# Substitutions in a minibinder against protein-L-isoaspartate O-methyltransferase

The target was protein-L-isoaspartate O-methyltransferase from *Streptomyces*.

Target sequence: MSPFGEQRRRLTAAMDQRGAWPNRSPWIREAVDALPRDLFAPDRLWRWDGHTYTPVDRELDAEAWGAEVYADPDAAAVTQVTEGRASSSLSCQAVVVDMLDSLLLEPGQRVLELGTGTGWNAALLAHRAGPHRVTSVEVDPELAAAARKRLETAEARVEVEAGDGTAGWSQGAPYDRVISTYAVDRVPWA

Starting minibinder sequence: MLYLIFTVKGDDVTSELVPDDDDDDDEDVELFLKAFAEFDLDDIKELVKSIREKYGFDDDDAEVVLFYDKDGGKVGLLGLVFVFDDDSSSS

Predicted starting complex, target first:
Amino acid sequence: MSPFGEQRRRLTAAMDQRGAWPNRSPWIREAVDALPRDLFAPDRLWRWDGHTYTPVDRELDAEAWGAEVYADPDAAAVTQVTEGRASSSLSCQAVVVDMLDSLLLEPGQRVLELGTGTGWNAALLAHRAGPHRVTSVEVDPELAAAARKRLETAEARVEVEAGDGTAGWSQGAPYDRVISTYAVDRVPWA
Amino acid sequence: MLYLIFTVKGDDVTSELVPDDDDDDDEDVELFLKAFAEFDLDDIKELVKSIREKYGFDDDDAEVVLFYDKDGGKVGLLGLVFVFDDDSSSS
């Protein structure tokens, strides 16, 4: 049994309470159930303490780590910090669900994802579109390599292209759908 | 969450703002409309054109959904989704 089962159930309940699961895309909840966020979160996450990002390591404090992964529907988990700023994240679950719903994705369609990140969105896309239908582009080669490993472990057949994707994404054309997500910082503006 | 839907058919662009489903969010909708008023629809045409050229879409009609959040009186872009349909507007 996953050690994050209770935290995961709490996030699922929060999504239910606000009606965040889209009725027209029941496949999304099925995909999220099959491919939980903790499989796609790196062992080190970063938490804003009011002044700086501090590490939260799964092996040192699994409860705190799980709390970052499963905080609430609108919470991103920061996965990379560059020059004191969040530069990569595991996006908010509510945003991921809304964007996947807006794709109107059907099995067999070809999908281009710009910004692989952790690989979670790519895995969710492949769950619906099927094997070899998803091409995901990541400019950071270390993120791309890590995402490939997570996708392989999850048995999600996604083509991950490192770099600006000039060579790889042309080979997968034409695409039916394109999705791009931006990093969502949890640092307040006030 | 607020989002804008742009429907692009040839040279024609139409837009729809989808506000958060809370009637108490009139201030949020006003803030977004203010930010949207400075937005040039020609920029959406260029964005769609750029995506078509870069990723190999032809003259397909497009629907672009831009996802926004509001934080501290500012509207920030969270992401975007492109749906390209077969060109049925050749008539």
């Amino acid at each position: 049994m996953s050690p994050f089962g209770e935290q995961r159930r709490r996030l699922t309940a929060a999504m239910d309470q606000r009606g965040a699961w889209p009725n027209r895309s029941p496949w999304i909840r099925e995909a999220v159930d099959a491919l939980p966020r903790d499989l796609f979160a790196p062992d080190r996450l970063w938490r804003w303490d009011g002044h700086t990002y501090t590490p939260v390591d799964r092996e040192l404090d699994a409860e705190a780590w799980g709390a970052e992964v499963y905080a609430d529907p609108d919470a991103a988990a920061v996965t990379q910090v560059t020059e004191g700023r969040a530069s990569s994240s595991l996006s908010c679950q509510a945003v991921v669900v809304d964007m996947l719903d807006s794709l109107l994705l059907e099995p067999g369609q070809r999908v281009l994802e710009l910004g692989t990140g952790t690989g979670w969105n790519a895995a969710l896309l492949a769950h619906r579109a099927g094997p070899h239908r998803v091409t995901s582009v990541e400019v950071d080669p270390e993120l791309a390599a890590a995402a490939r490993k997570r996708l392989e472990t999850a048995e999600a057949r996604v083509e991950v292209e490192a770099g600006d994707g000039t060579a790889g994404w042309s080979q997968g054309a034409p695409y039916d759908r394109v999705i791009s997500t931006y990093a969502v910082d949890r640092v307040p503006w006030a | 969450m607020l989002y804008l839907i742009f429907t692009v058919k040839g040279d024609d662009v139409t837009s729809e703002l989808v506000p958060d489903d809370d009637d108490d969010d009139d201030e949020d909708v006003e803030l977004f409309l203010k930010a949207f008023a400075e937005f040039d629809l020609d920029d959406i045409k260029e964005l769609v054109k750029s995506i078509r050229e870069k990723y190999g879409f032809d003259d397909d009609d497009a629907e672009v959904v831009l996802f926004y959040d509001k934080d501290g009186g500012k509207v920030g872009l969270l992401g975007l989704v492109f749906v390209f349909d077969d060109d049925s507007s050749s008539s």

All structures and effects reported here came from computational prediction of the interface, not from measurement.

## 1. F82Y

Swapping in F82Y left the binder with weaker predicted binding than the starting design. F82, on the binder's fourth strand, had rested against target V178 and formed a backbone hydrogen bond with it. The variant could not be placed reliably on the target, so its contacts were unknown. The added hydroxyl may have been hard to accommodate in this nonpolar setting.

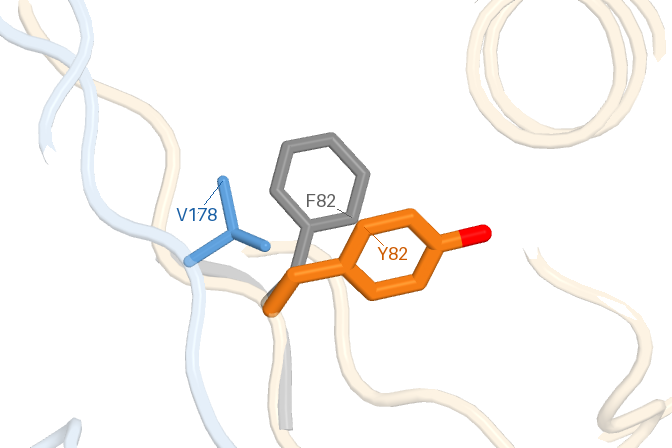
F82Y beside target V178, with the old side chain in gray, the new one in orange and the target in blue. Each close-up shows one of several predicted models, with close polar atoms joined by dashes; the description keeps to bonds found in a majority of the models.

## 2. L78F

Versus the starting design, still the best so far, the L78F variant was predicted to be the weaker binder. L78, also on the fourth strand, had made a hydrophobic contact with V95 in a target helix. Phenylalanine retained the nonpolar character but yielded no dependable binding arrangement, suggesting that its rigid ring was too bulky for the site.

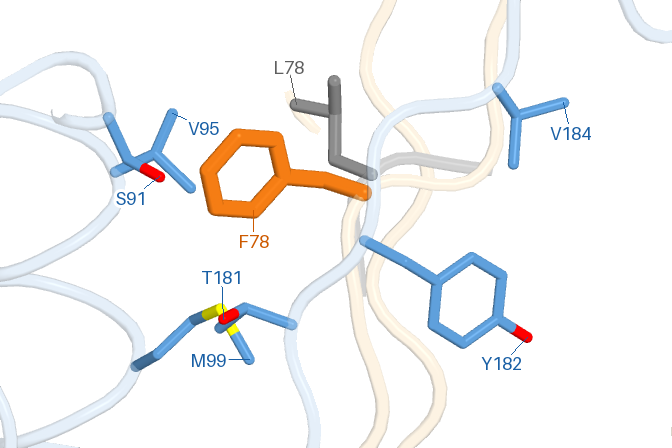
L78F among target residues including V95, M99 and Y182.

## 3. F67M

Judged against the starting design, F67M conferred diminished predicted binding. From the binder's third strand, F67 had lain across the helical target residues D98, M99 and S102. The position of the variant on the target was uncertain. Methionine is also hydrophobic, but its flexible chain may have covered this surface less well than a flat ring.

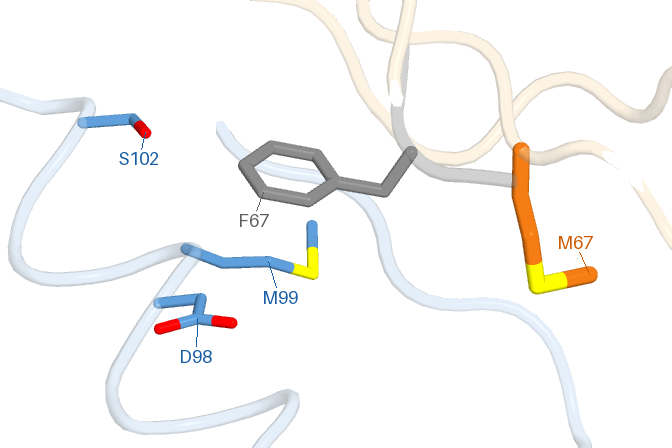
F67M near target D98, M99 and S102, with the variant laid onto the earlier design's pose.

## 4. F67R

With F67R, the modelled association seemed to deteriorate relative to the starting design. Arginine could in principle pair with target D98, but no trustworthy complex emerged to show such a salt bridge. Any benefit of the charge apparently failed to replace the ring's contact with target D98, M99 and S102.

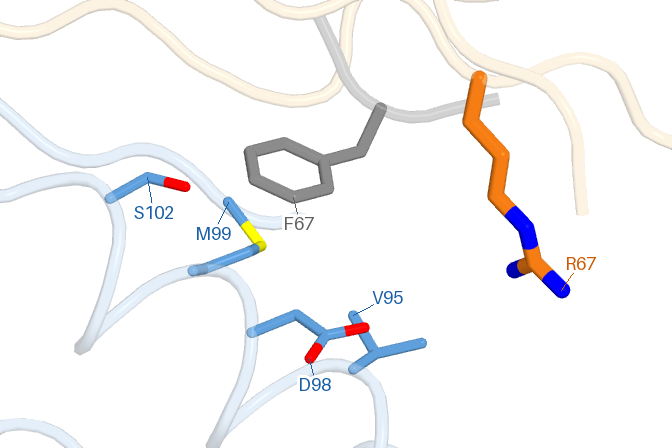
F67R near target V95, D98, M99 and S102, with the variant laid onto the earlier design's pose.

## 5. F67Q

The F67Q substitution greatly worsened predicted binding compared with the starting design, and the binding mode was again unresolved. Glutamine offers hydrogen-bonding groups but little nonpolar surface to set against target M99. The result was consistent with a need for the ring, although the contacts did not reveal why glutamine fared worse than arginine.

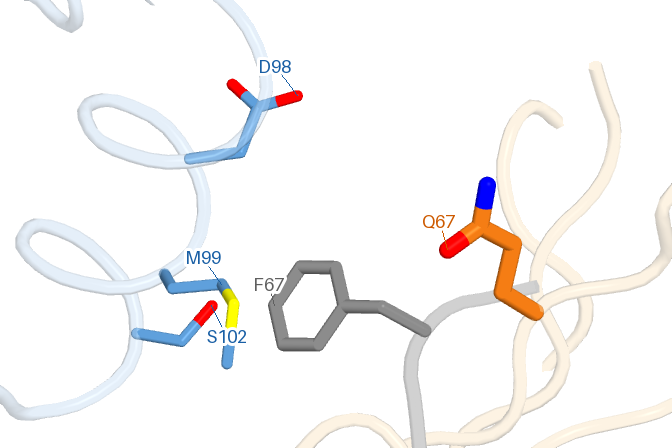
F67Q near target D98, M99 and S102, with the variant laid onto the earlier design's pose.

## 6. V83D

Swapping in V83D made the binder much weaker than the starting design in the prediction. V83, on the fourth strand, had nestled against target L103 and R177. The variant had no well-defined placement, despite the chance of a charge pair with that arginine. Aspartate is costly to bury beside a leucine and favors strands less than valine does, and either property could have contributed.

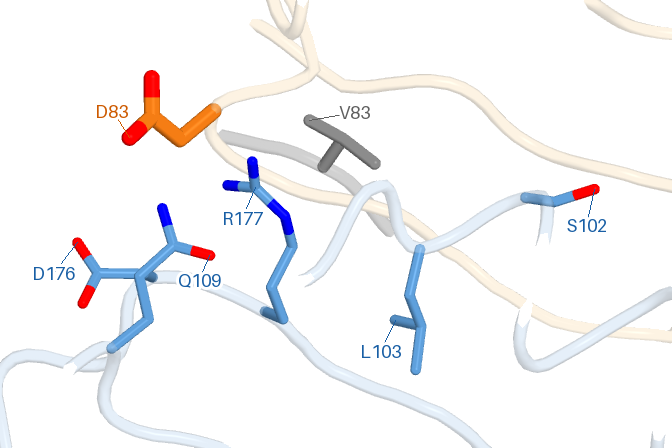
V83D near target residues including L103, D176 and R177, with the variant laid onto the earlier design's pose.

## 7. L78W

Versus the starting design, the L78W variant was expected to be the weaker binder. The leucine that had touched target V95 became a still larger aromatic residue than in variant 2, and the complex again could not be modelled with confidence. Together, the two results suggested that this position had little room for a ring.

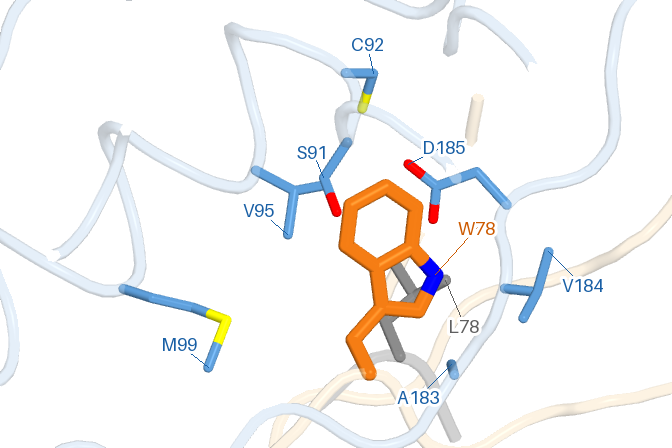
L78W among target residues including C92, V95 and V184.

## 8. F67G

Judged against the starting design, F67G conferred lower computed affinity. Glycine removed the whole side chain that had covered target D98, M99 and S102, and no reliable docking was obtained. Besides forfeiting that contact, it may have loosened the binder's third strand.

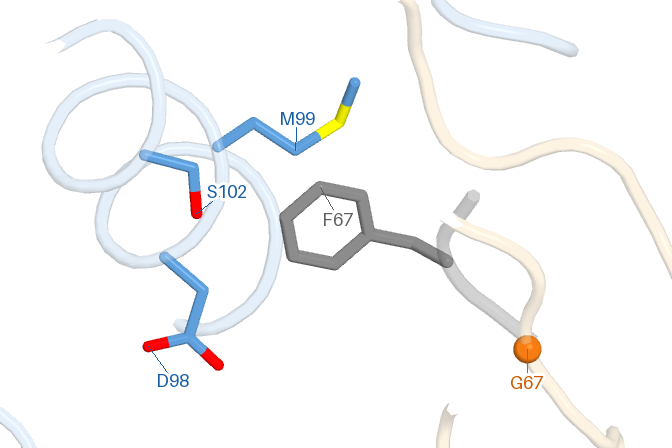
F67G near target D98, M99 and S102, with the variant laid onto the earlier design's pose.

## 9. D69M

With D69M, the predicted association improved over the starting design, and the substitution was carried forward. Neither aspartate nor methionine at this third-strand position touched the target consistently. Elsewhere, binder Y3 gained a hydrogen bond to the backbone of target A94, while binder M1 lost contact with target V95. These changes did not clearly explain the gain, though removing a charge from a very acidic binder may have helped.

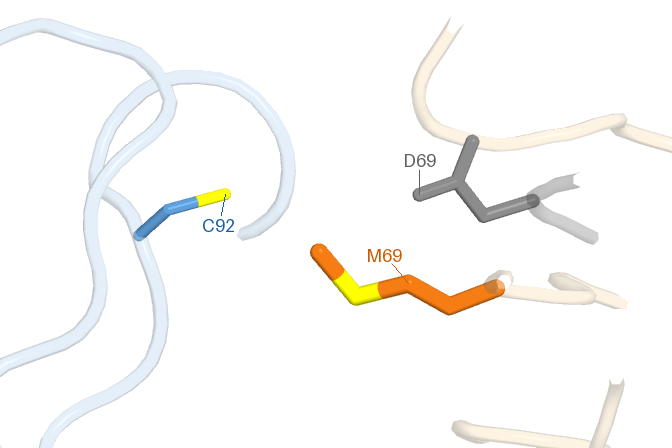
D69M near target C92.

## 10. L80M

The L80M substitution, added to D69M, improved predicted binding further and was retained. In the D69M design, L80 on the fourth strand had engaged target S180 only through a backbone hydrogen bond. M80 kept that bond and also settled against the serine.

The binder shifted, bringing its F39 against target W189 and its M69 against target V95, while its Y3 lost the bond to target A94. The unbranched methionine may have allowed a closer fit across the interface.

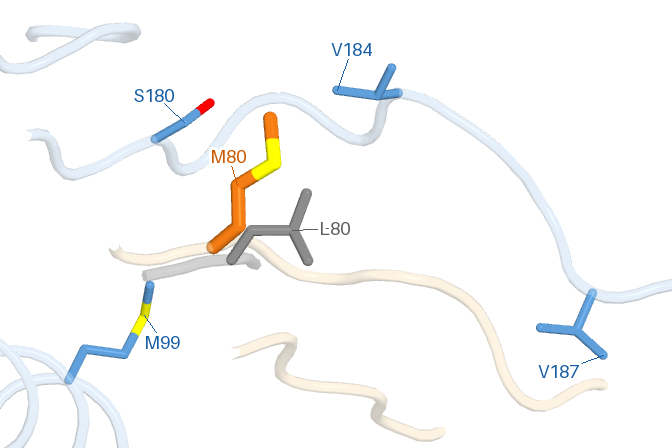
L80M among target M99, S180, V184 and V187.

## 11. F67G with D69M and L80M

Swapping F67G into the best design so far produced a far weaker predicted binder. F67 had still spanned target D98, M99 and S102, and without it the model again found no convincing placement. The two retained methionines therefore did not appear to make the ring dispensable.

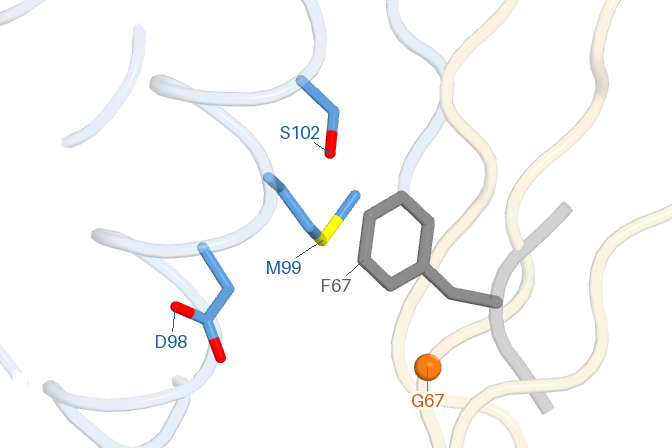
F67G beside target D98, M99 and S102.

## 12. F84Y

Versus the best design so far, the F84Y variant was predicted to be about an equally good binder, and it was not adopted. Both residues at this fourth-strand position leaned on target D176 and formed a backbone hydrogen bond with it. The variant lost a bond from this position's backbone to target R177, along with the contact between binder Y55 and target W169. In contrast to position 82, the hydroxyl seemed tolerable here, perhaps because the surroundings were more polar.

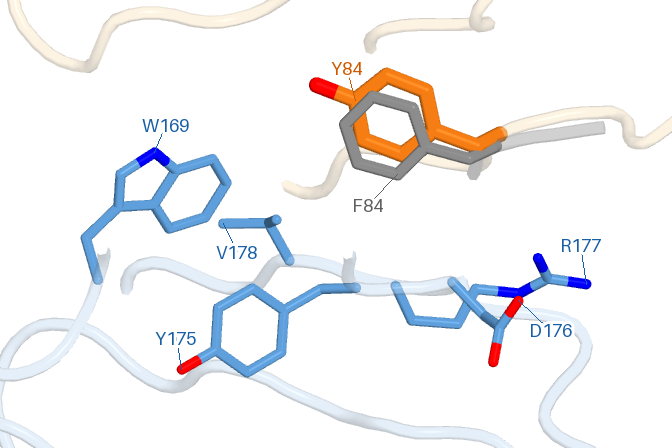
F84Y among target residues including Y175, D176 and R177.

## 13. F82L

Judged against the best design so far, F82L conferred sharply diminished predicted binding. F82 had been in contact with both W169 and V178 of the target, whereas leucine preserved only the backbone hydrogen bond to V178.

The binder moved: its M1 left target D74 for V95, its Y3 lost target V95, and its F57 lost target W169. Taken with F82Y, this suggested that the site favored a side chain that was both aromatic and wholly nonpolar.

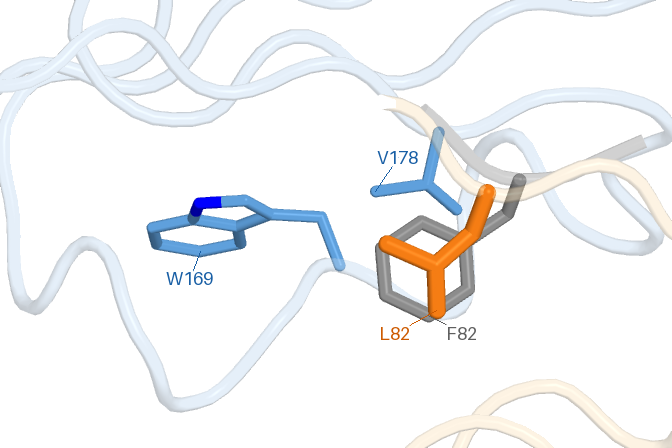
F82L beside target W169 and V178.

## 14. F39L

With F39L, the modelled association seemed to hold at about the level of the best design so far, which was kept. F39, in a binder loop, had touched target W189, but leucine made no persistent contact. Binder F84 gained contact with target V178, and binder M69 lost target V95. The aromatic pairing with W189 thus either contributed little or was offset by other changes.

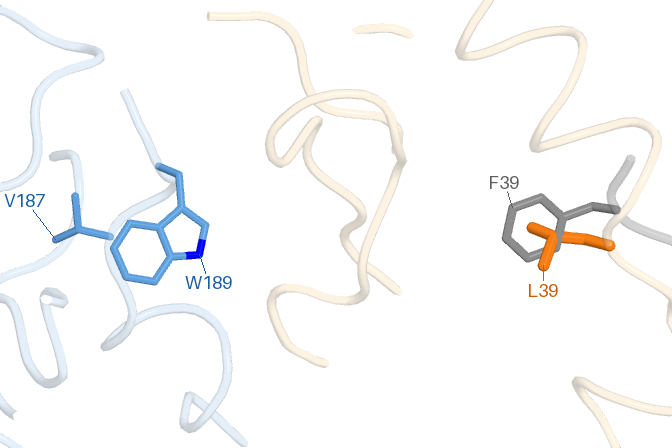
F39L near target V187 and W189.

## 15. V83P

The V83P substitution greatly worsened predicted binding relative to the best design so far. Valine had touched target L103 and R177, while proline kept L103 and exchanged R177 for L104. As the binder shifted, its M1 reached target C92 and V95, but its F39, F57 and M69 lost target W189, W169 and V95, respectively.

Proline lacks a backbone NH and restricts the chain, so it may have distorted the strand. Like V83D, it pointed to a preference for a nonpolar residue that readily forms strands.

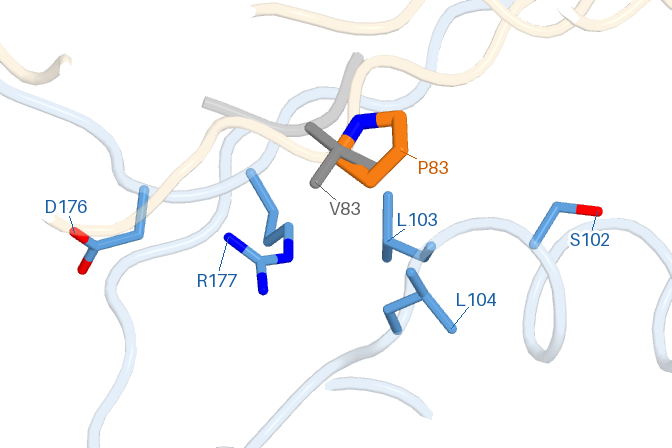
V83P among target residues including L103, L104 and R177.

## 16. F57Q

Swapping in F57Q gave a stronger predicted binder than the best design so far, and the substitution was carried forward. F57, in a binder loop, had lain against target W169, whereas glutamine touched target P174.

In the shifted complex, Y55 of the binder's second helix gained contacts with target L112 and Y175, including a backbone hydrogen bond with Y175. Binder M80 no longer rested against target S180. The benefit may have been indirect, with the slimmer, polar side chain letting Y55 seat better.

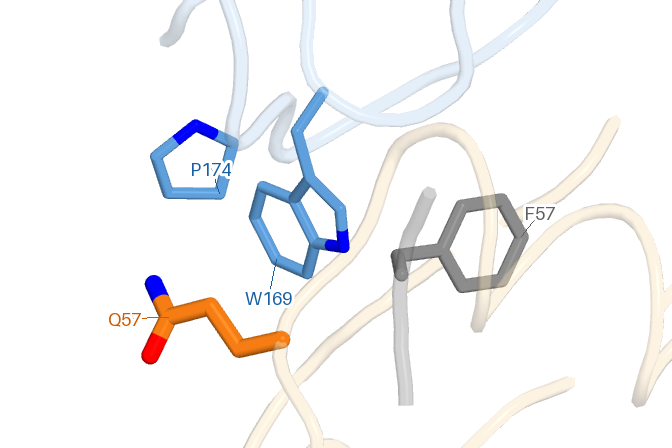
F57Q near target W169 and P174, with the old binder laid onto the new pose.

## 17. L78V

Versus the best design so far, now carrying F57Q, the L78V variant was expected to bind about equally well and was not retained. Valine gave up leucine's contact with target V95 but formed a backbone hydrogen bond with target Y182, which may have compensated. Position 78 thus appeared to accept a smaller aliphatic residue more readily than the rings tried earlier.

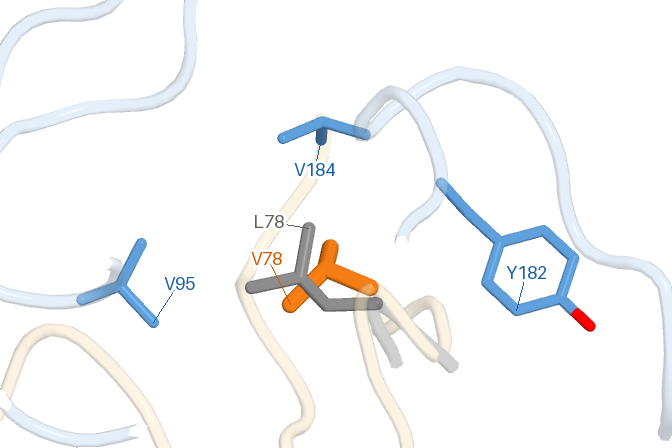
L78V near target V95, Y182 and V184.

## 18. Y3K

Judged against the best design so far, Y3K conferred diminished predicted binding. Y3, on the binder's first strand, had covered target V95 and D98 and hydrogen-bonded to D98. Lysine stayed against D98 and formed a salt bridge with it, but lost V95. Binder M1 also moved from target D74 to D98. The charge pair apparently did not make up for tyrosine's combination of a broad ring and a hydrogen bond.

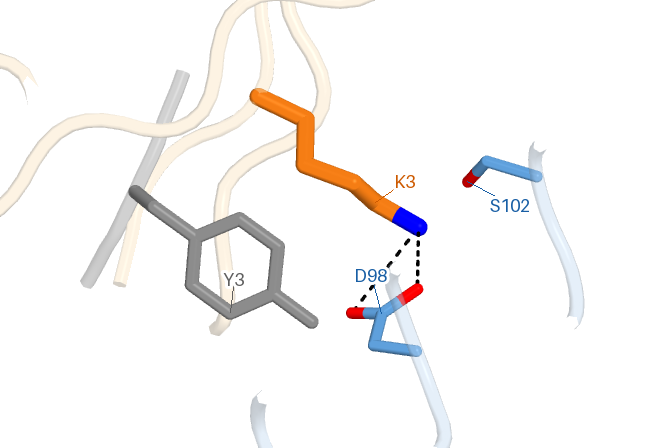
Y3K near target D98 and S102, with the old binder laid onto the new pose.

## Final design

The best design overall was variant 16, which combined D69M, L80M and F57Q. It was predicted to bind far better than the starting design, and its interface was modelled with confidence.

Final minibinder sequence: MLYLIFTVKGDDVTSELVPDDDDDDDEDVELFLKAFAEFDLDDIKELVKSIREKYGQDDDDAEVVLFYMKDGGKVGLLGMVFVFDDDSSSS

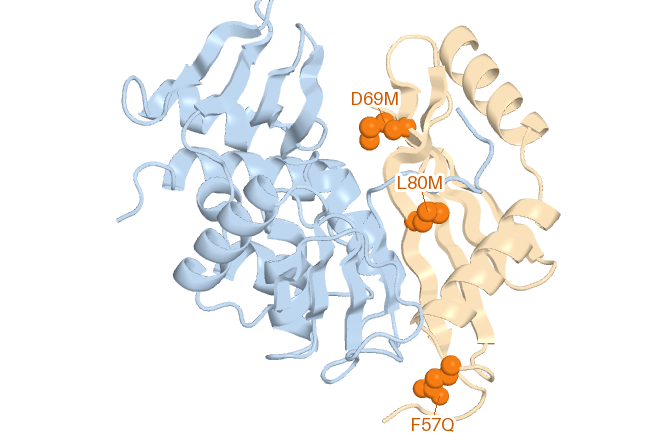
The whole final complex, with the target in pale blue, the binder in pale orange and the side chains that differ from the start as orange spheres.

## What the predictions favored for this target

The predictions favored a binder strand paired with the target's strand and adjoining loop, through backbone hydrogen bonds from binder M80, F82 and F84 to target S180, V178 and D176. Along this binder strand, phenylalanine was preferred at 82, valine at 83 and, in the background tested, methionine over leucine at 80. Position 84 accepted phenylalanine or tyrosine, and position 78 leucine or valine. Binder V81, against target M99, S102, L103 and I179, and binder D85, in a salt bridge with target R177, were not varied.

Against the target helix running from V95 to L103, the models favored aromatic side chains at binder F67 and Y3, with methionine rather than aspartate at 69. Near target P174 and Y175, they preferred glutamine to phenylalanine at binder position 57, alongside Y55. The ring at binder position 39 appeared optional.

The predictions argued against large rings at binder position 78, a hydroxyl or a smaller aliphatic side chain at 82, aspartate or proline at 83, and every replacement tried at 67. Introducing a charge opposite target D98 or R177 gave weaker predicted binding each time it replaced an aromatic or aliphatic contact.